Client: An arginine juts from a helix on my target, an LD-carboxypeptidase from Actinomycetes, possibly just one domain of it. I have a nanobody design for that site.

Target sequence: MESLRYPPKPRPGDRVAVVSPSAGLPAVFPHVYELGLRRLREEFGLEPVEYPTTRALGADPRDRARDVTAAFADPTVTAVLATVGGTT

Starting nanobody: QVQLVESGGGLVQVGGSLRLSCVVSGSFPPNSYLGWYRQAPGKRREMVADILGESFTDYAGSVKGRFTISRDNAKKTSYLQMNNVKPEDTGVYYCRLAFGNEYWGQGTQVTVSS

Consultant: Every structure and binding effect here is computed, with nothing measured. Numbering runs sequentially along each chain, without an antibody scheme. Your arginine is target Arg66, flanked by Asp63 and Asp67, and the site extends to a loop around target Pro52.

Client: The first step is D58L with G100T. Binder Asp58 forms a salt bridge with target Arg66, and binder Gly100 shares a backbone hydrogen bond with target Pro52. How would binding shift?

Consultant: It would probably strengthen, so this becomes the working design. Leu58 rests against target Arg66, though binder Phe56 loses its contacts there. Thr100 keeps the backbone bond and reaches target Arg55. The new packing may outweigh an exposed salt bridge, but neither edit can be credited alone.

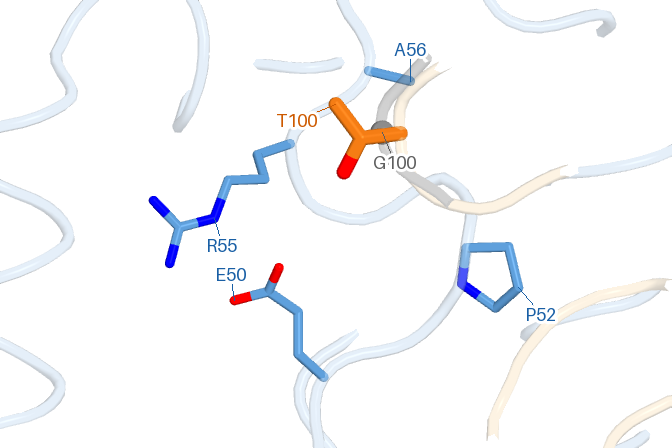
G100T near target Pro52 and Arg55, with the old side chain gray, the new one orange and target residues blue. Dashes in these pictures mark polar contacts in a single prediction; some don't hold up in repeat predictions, and the text doesn't count them.

Client: I'm worried A98W with T100Y might wreck binding. Binder Ala98 grazes target Pro52, while Thr100 meets that proline and target Arg55. Should I be?

Consultant: Yes, binding is predicted to worsen greatly, and no reliable bound arrangement emerges. Two large rings may crowd the binder's CDR3 loop.

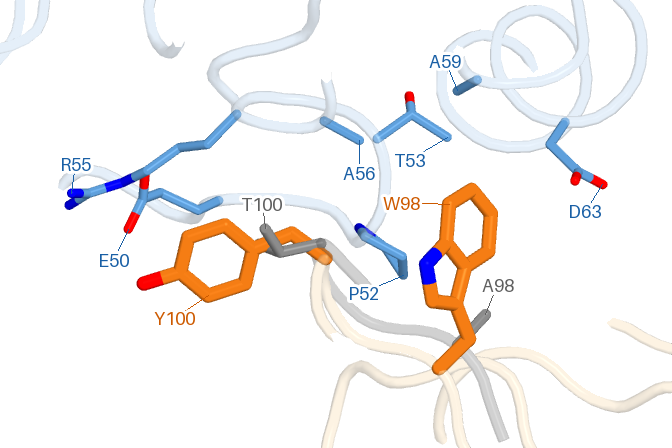
T100Y and A98W near target Pro52, Arg55 and Asp63.

Client: In what direction, if any, would F56R with F99S move binding? Binder Phe56 covers target Thr69, Ala70 and Ala73; binder Phe99 covers target Glu50, Tyr51 and Pro52.

Consultant: Sharply downward in the prediction, with no dependable placement. Polar replacements probably strip nonpolar cover from both helix and loop.

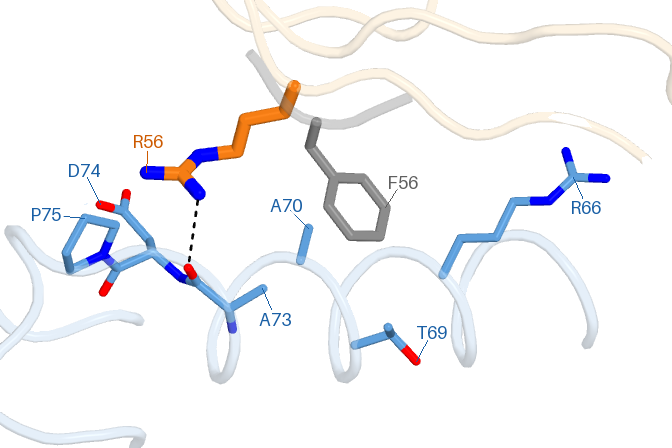
F56R near target Thr69, Ala70 and Ala73.

Client: Does F99L with T100Q enhance binding? Binder Phe99 and Thr100 both engage the target's Pro52 loop.

Consultant: No, predicted binding falls steeply, and the complex is uncertain. Leucine may not replace a flat ring, or glutamine may fit poorly.

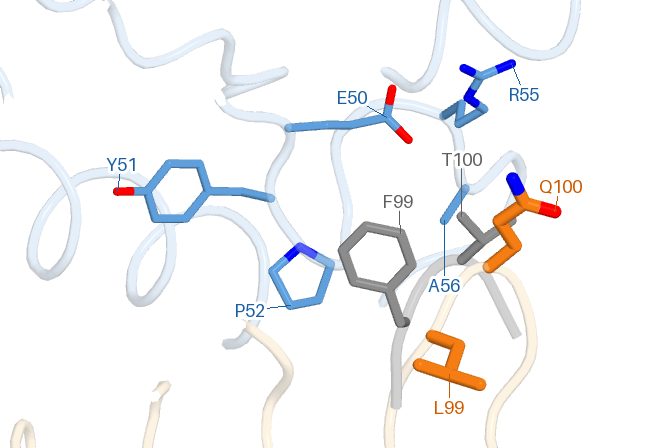
F99L and T100Q, overlaid on the earlier design's pose, near target Tyr51, Pro52 and Arg55.

Client: How would binding shift with N31Y and L58D? Binder Asn31 hydrogen-bonds to the backbone of target Glu50, and binder Leu58 touches target Arg66.

Consultant: It would likely weaken greatly, leaving no trustworthy contacts to read. The starting binder accommodates Asp58, so I suspect the bulky tyrosine disrupts Asn31's bond.

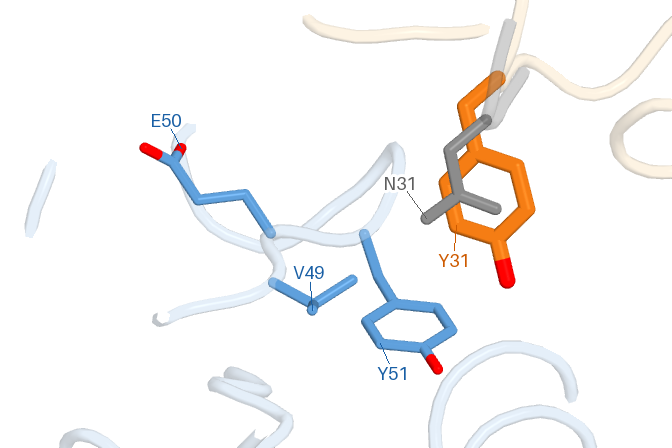
N31Y near target Val49, Glu50 and Tyr51.

Client: Should I worry about S32V with L52S? Binder Ser32 only brushes target Pro52, while binder Leu52 lies against target Tyr51 and Pro52.

Consultant: Yes, expect much weaker binding, with no settled fit. Serine is probably too small and polar to cover those rings, though valine may contribute.

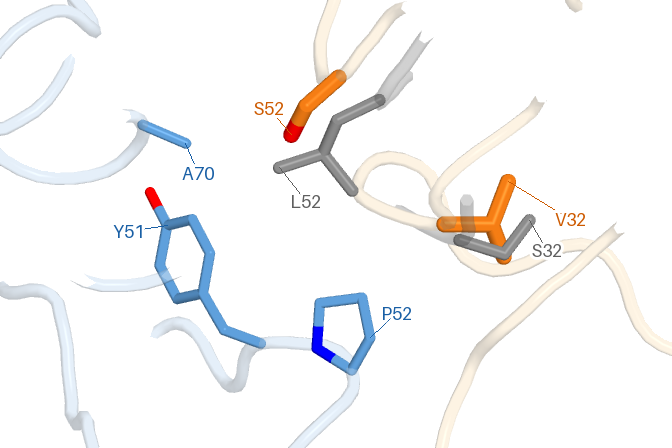
L52S and S32V near target Tyr51 and Pro52.

Client: Which way would L52M with F99L move binding? Binder Leu52 and Phe99 both contact target Tyr51 and Pro52.

Consultant: Far downward, as modelled, and the docking is unclear. Both replacements are hydrophobic, which suggests that shape matters here too.

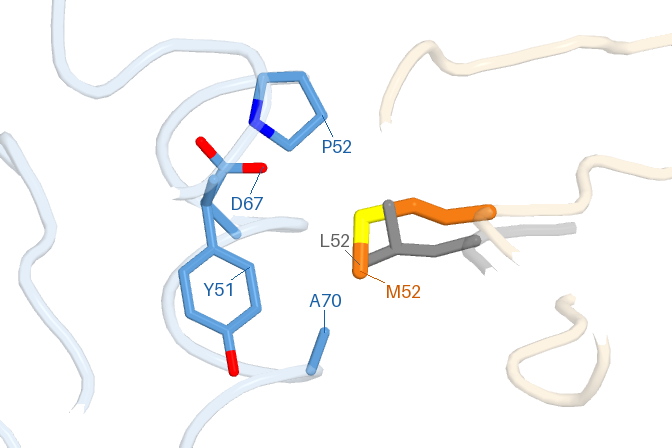
L52M near target Tyr51, Pro52 and Ala70.

Client: Does F56R with R96L enhance binding? Binder Phe56 sits on the target helix, and binder Arg96 forms a salt bridge with target Asp63.

Consultant: No, computed binding drops heavily, without a convincing complex. Plausibly, the step sacrifices a charge pair while putting a positive charge on a largely nonpolar patch.

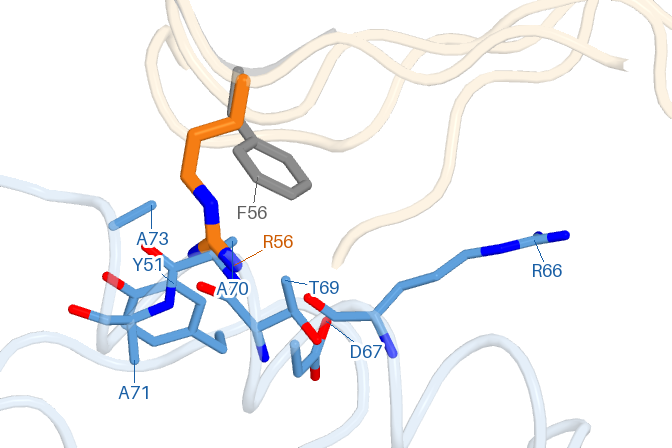
F56R, overlaid on the earlier design's pose, near target Arg66, Ala70 and Ala73.

Client: What would L58E with F99K do to binding? Binder Leu58 leans on target Arg66, and binder Phe99 spans target Glu50 through Pro52.

Consultant: It would likely weaken. Glu58 makes a salt bridge with target Arg66, but Lys99 touches only target Pro52, and binder Thr100 loses its backbone bond and its contact with target Arg55. The charge pair apparently cannot offset a looser hold on the loop.

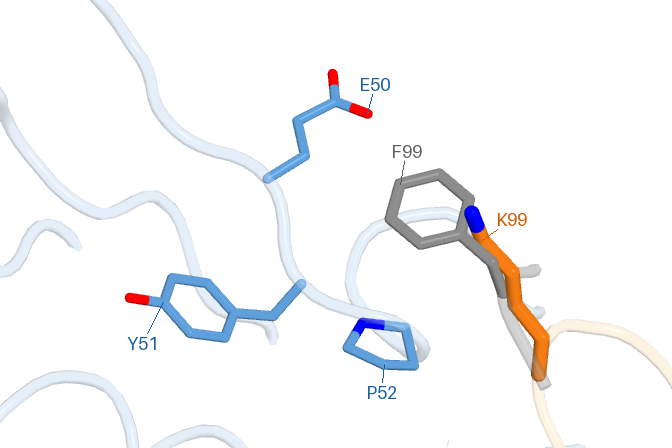
F99K near target Glu50, Tyr51 and Pro52.

Client: Might F56Y with F99M wreck binding? Binder Phe56 covers the target's helical alanines, and binder Phe99 its Pro52 region.

Consultant: Yes, binding is predicted to be far worse, with no credible placement. Methionine may lack the necessary flat surface, but this step cannot separate that from the added hydroxyl.

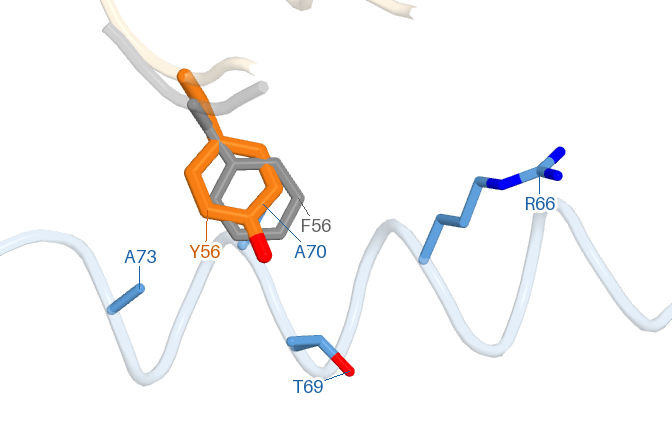
F56Y near target Arg66, Thr69, Ala70 and Ala73.

Client: Where would S32K with Y33N take binding? Binder Ser32 skims target Pro52. Binder Tyr33 contacts target Pro52, Arg66 and Asp67, hydrogen-bonding to Asp67 and the helix backbone.

Consultant: Steeply downward in the prediction, with the arrangement unresolved. Asparagine probably cannot span helix and loop, and lysine may fit badly.

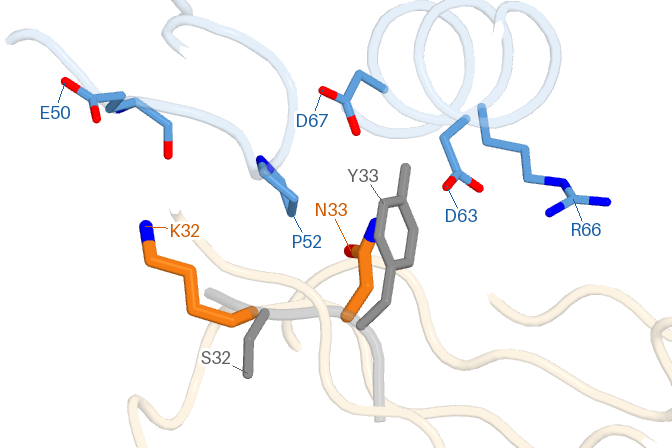
Y33N and S32K, overlaid on the earlier design's pose, near target Pro52, Arg66 and Asp67.

Client: Does N31V with F56I improve binding? Binder Asn31 bonds to target Glu50's backbone, and binder Phe56 lies over target Thr69, Ala70 and Ala73.

Consultant: No, expected binding is much poorer, and no clear fit appears. Valine's side chain cannot hydrogen-bond, and isoleucine may cover the helix less well.

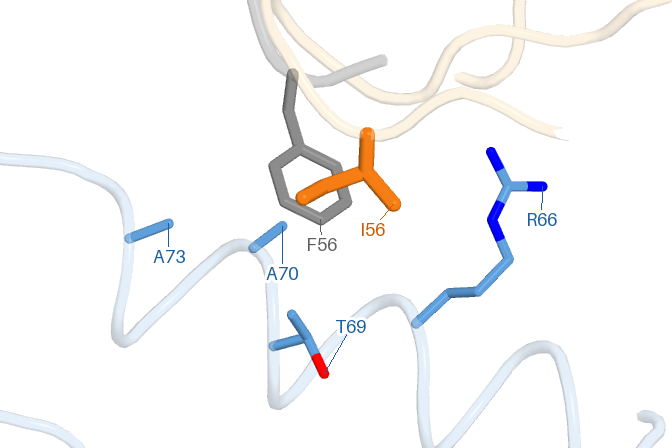
F56I near target Thr69, Ala70 and Ala73.

Client: How would binding respond to F99K with T100E? Binder Phe99 touches target Glu50 through Pro52; binder Thr100 holds target Pro52 and Arg55.

Consultant: It would likely weaken greatly. Lys99 keeps only target Pro52, while Glu100 trades threonine's contacts for target Ala56. Binder Asn31 loses its hydrogen bond, and binder Glu102 nears the like-charged target Asp60. The interface seems to slip.

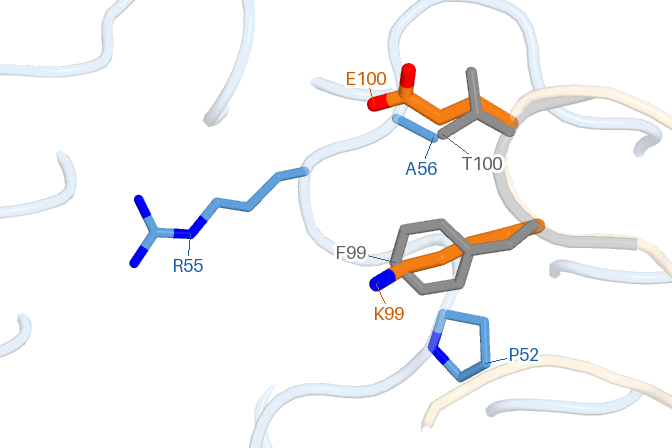
F99K and T100E near target Pro52, Arg55 and Ala56, with the old binder overlaid on the new pose.

Client: Should Y33G with F99R concern me? Binder Tyr33 links the target's helix and Pro52, which binder Phe99 also touches.

Consultant: Yes, modelled binding deteriorates severely, with no reliable complex. Removing both rings probably uncovers that proline. The working design still carries only D58L and G100T.

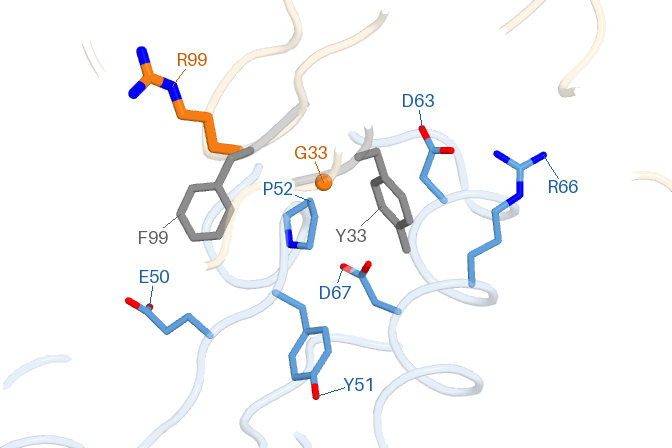
Y33G and F99R near target Pro52, Arg66 and Asp67.

Client: In what direction would Y33W with A98L move binding? Binder Tyr33 meets target Pro52, Arg66 and Asp67, while binder Ala98 hardly reaches the proline.

Consultant: Upward, by prediction, and both edits join the working design. Trp33 loses the bonds to the helix backbone, but still hydrogen-bonds to target Asp67 and touches Pro52, Arg66 and now Ala70. Leu98 contacts target Pro52 and Asp63. Elsewhere, binder Met47 reaches target Arg66, binder Phe99 leaves target Tyr51, and binder Glu102 nears the like-charged target Asp63. Together, the larger side chains probably fill the space between helix and loop better.

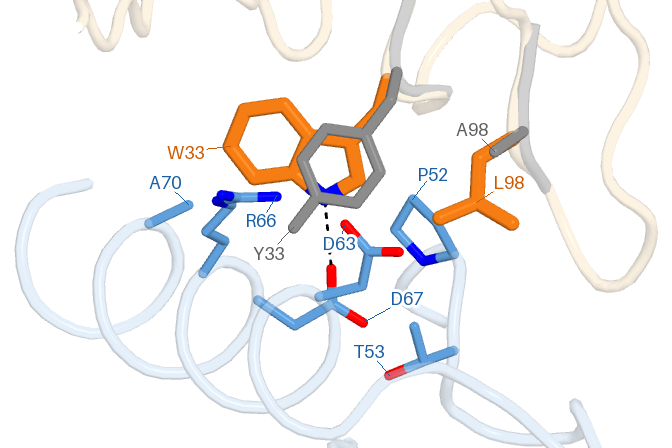
Y33W and A98L near target Pro52, Asp63, Arg66 and Asp67.

Client: Does L98I with T100G enhance binding? Binder Leu98 touches target Pro52 and Asp63; binder Thr100 engages target Pro52 and Arg55.

Consultant: No, it reduces predicted binding, so neither edit stays. Ile98 keeps the same partners and Gly100 keeps the backbone bond, but contact with target Arg55 disappears, as does binder Met47's with target Arg66. That lost packing may explain the decline, though isoleucine's branching could also matter.

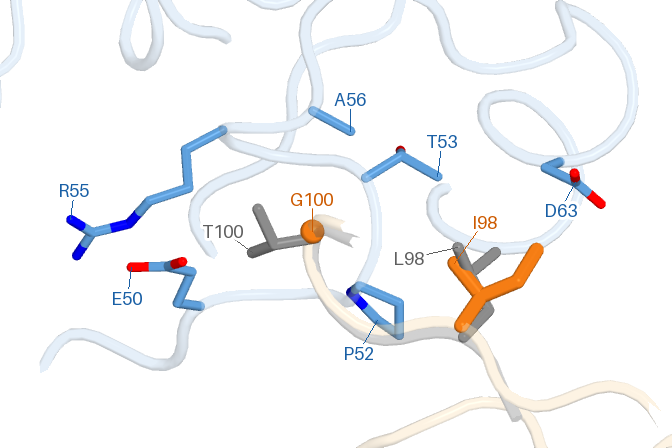
T100G and L98I near target Pro52, Arg55 and Asp63.

Client: How would binding shift with P29H and F56Y? Binder Pro29 has no consistent target contact, and binder Phe56 covers target Thr69, Ala70 and Ala73.

Consultant: It would probably strengthen, and both edits are kept. His29 has no steady partner either, and Tyr56 touches only target Ala70 and Ala73. Binder Phe99 regains target Tyr51, while binder Met47 leaves target Arg66. These contacts don't clearly explain the gain. Tyrosine's acceptance here points to F99M in the earlier pairing, although the surrounding residues now differ.

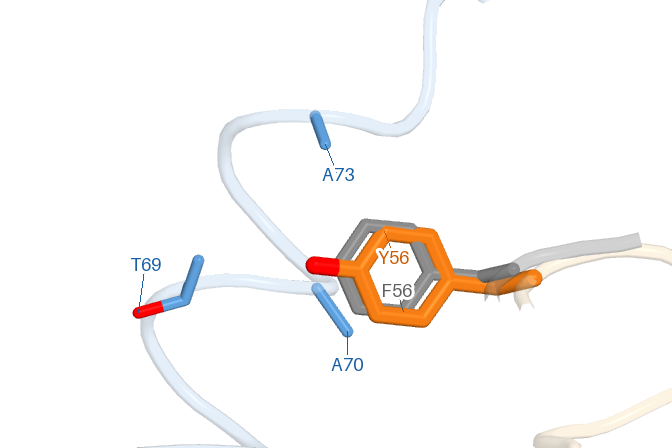
F56Y near target Thr69, Ala70 and Ala73.

Client: Which design comes out best overall?

Consultant: The one carrying P29H, Y33W, F56Y, D58L, A98L and G100T. It is predicted to bind far better than the start, with a confidently modelled interface.

Final nanobody: QVQLVESGGGLVQVGGSLRLSCVVSGSFHPNSWLGWYRQAPGKRREMVADILGESYTLYAGSVKGRFTISRDNAKKTSYLQMNNVKPEDTGVYYCRLLFTNEYWGQGTQVTVSS

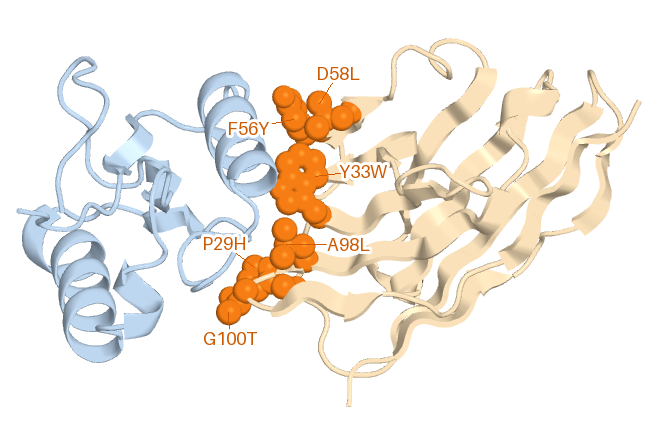
The whole final complex, with the target pale blue, the binder pale orange and side chains that differ from the start as orange spheres.

Client: So what does this target want from a binder?

Consultant: The predictions favor close nonpolar cover around target Pro52, supplied by binder Trp33, Leu52, Leu98 and Phe99, with Trp33 also bonding to target Asp67. They favor an aromatic ring at binder position 56 over the helical alanines, and a compact threonine at 100 that reaches target Arg55 while keeping its backbone bond.

Target Arg66 takes mixed company: packing from binder Trp33 and Leu58, a salt bridge from Asp50 and a hydrogen bond from framework Tyr37. The favored designs also retain binder Asn31's bond to the target backbone and binder Arg96's salt bridge with target Asp63.

Because the edits come in pairs, individual preferences remain inferences. Still, the predictions argue against replacing binder Phe99, shrinking position 33, putting arginine at 56, or placing large rings at both 98 and 100.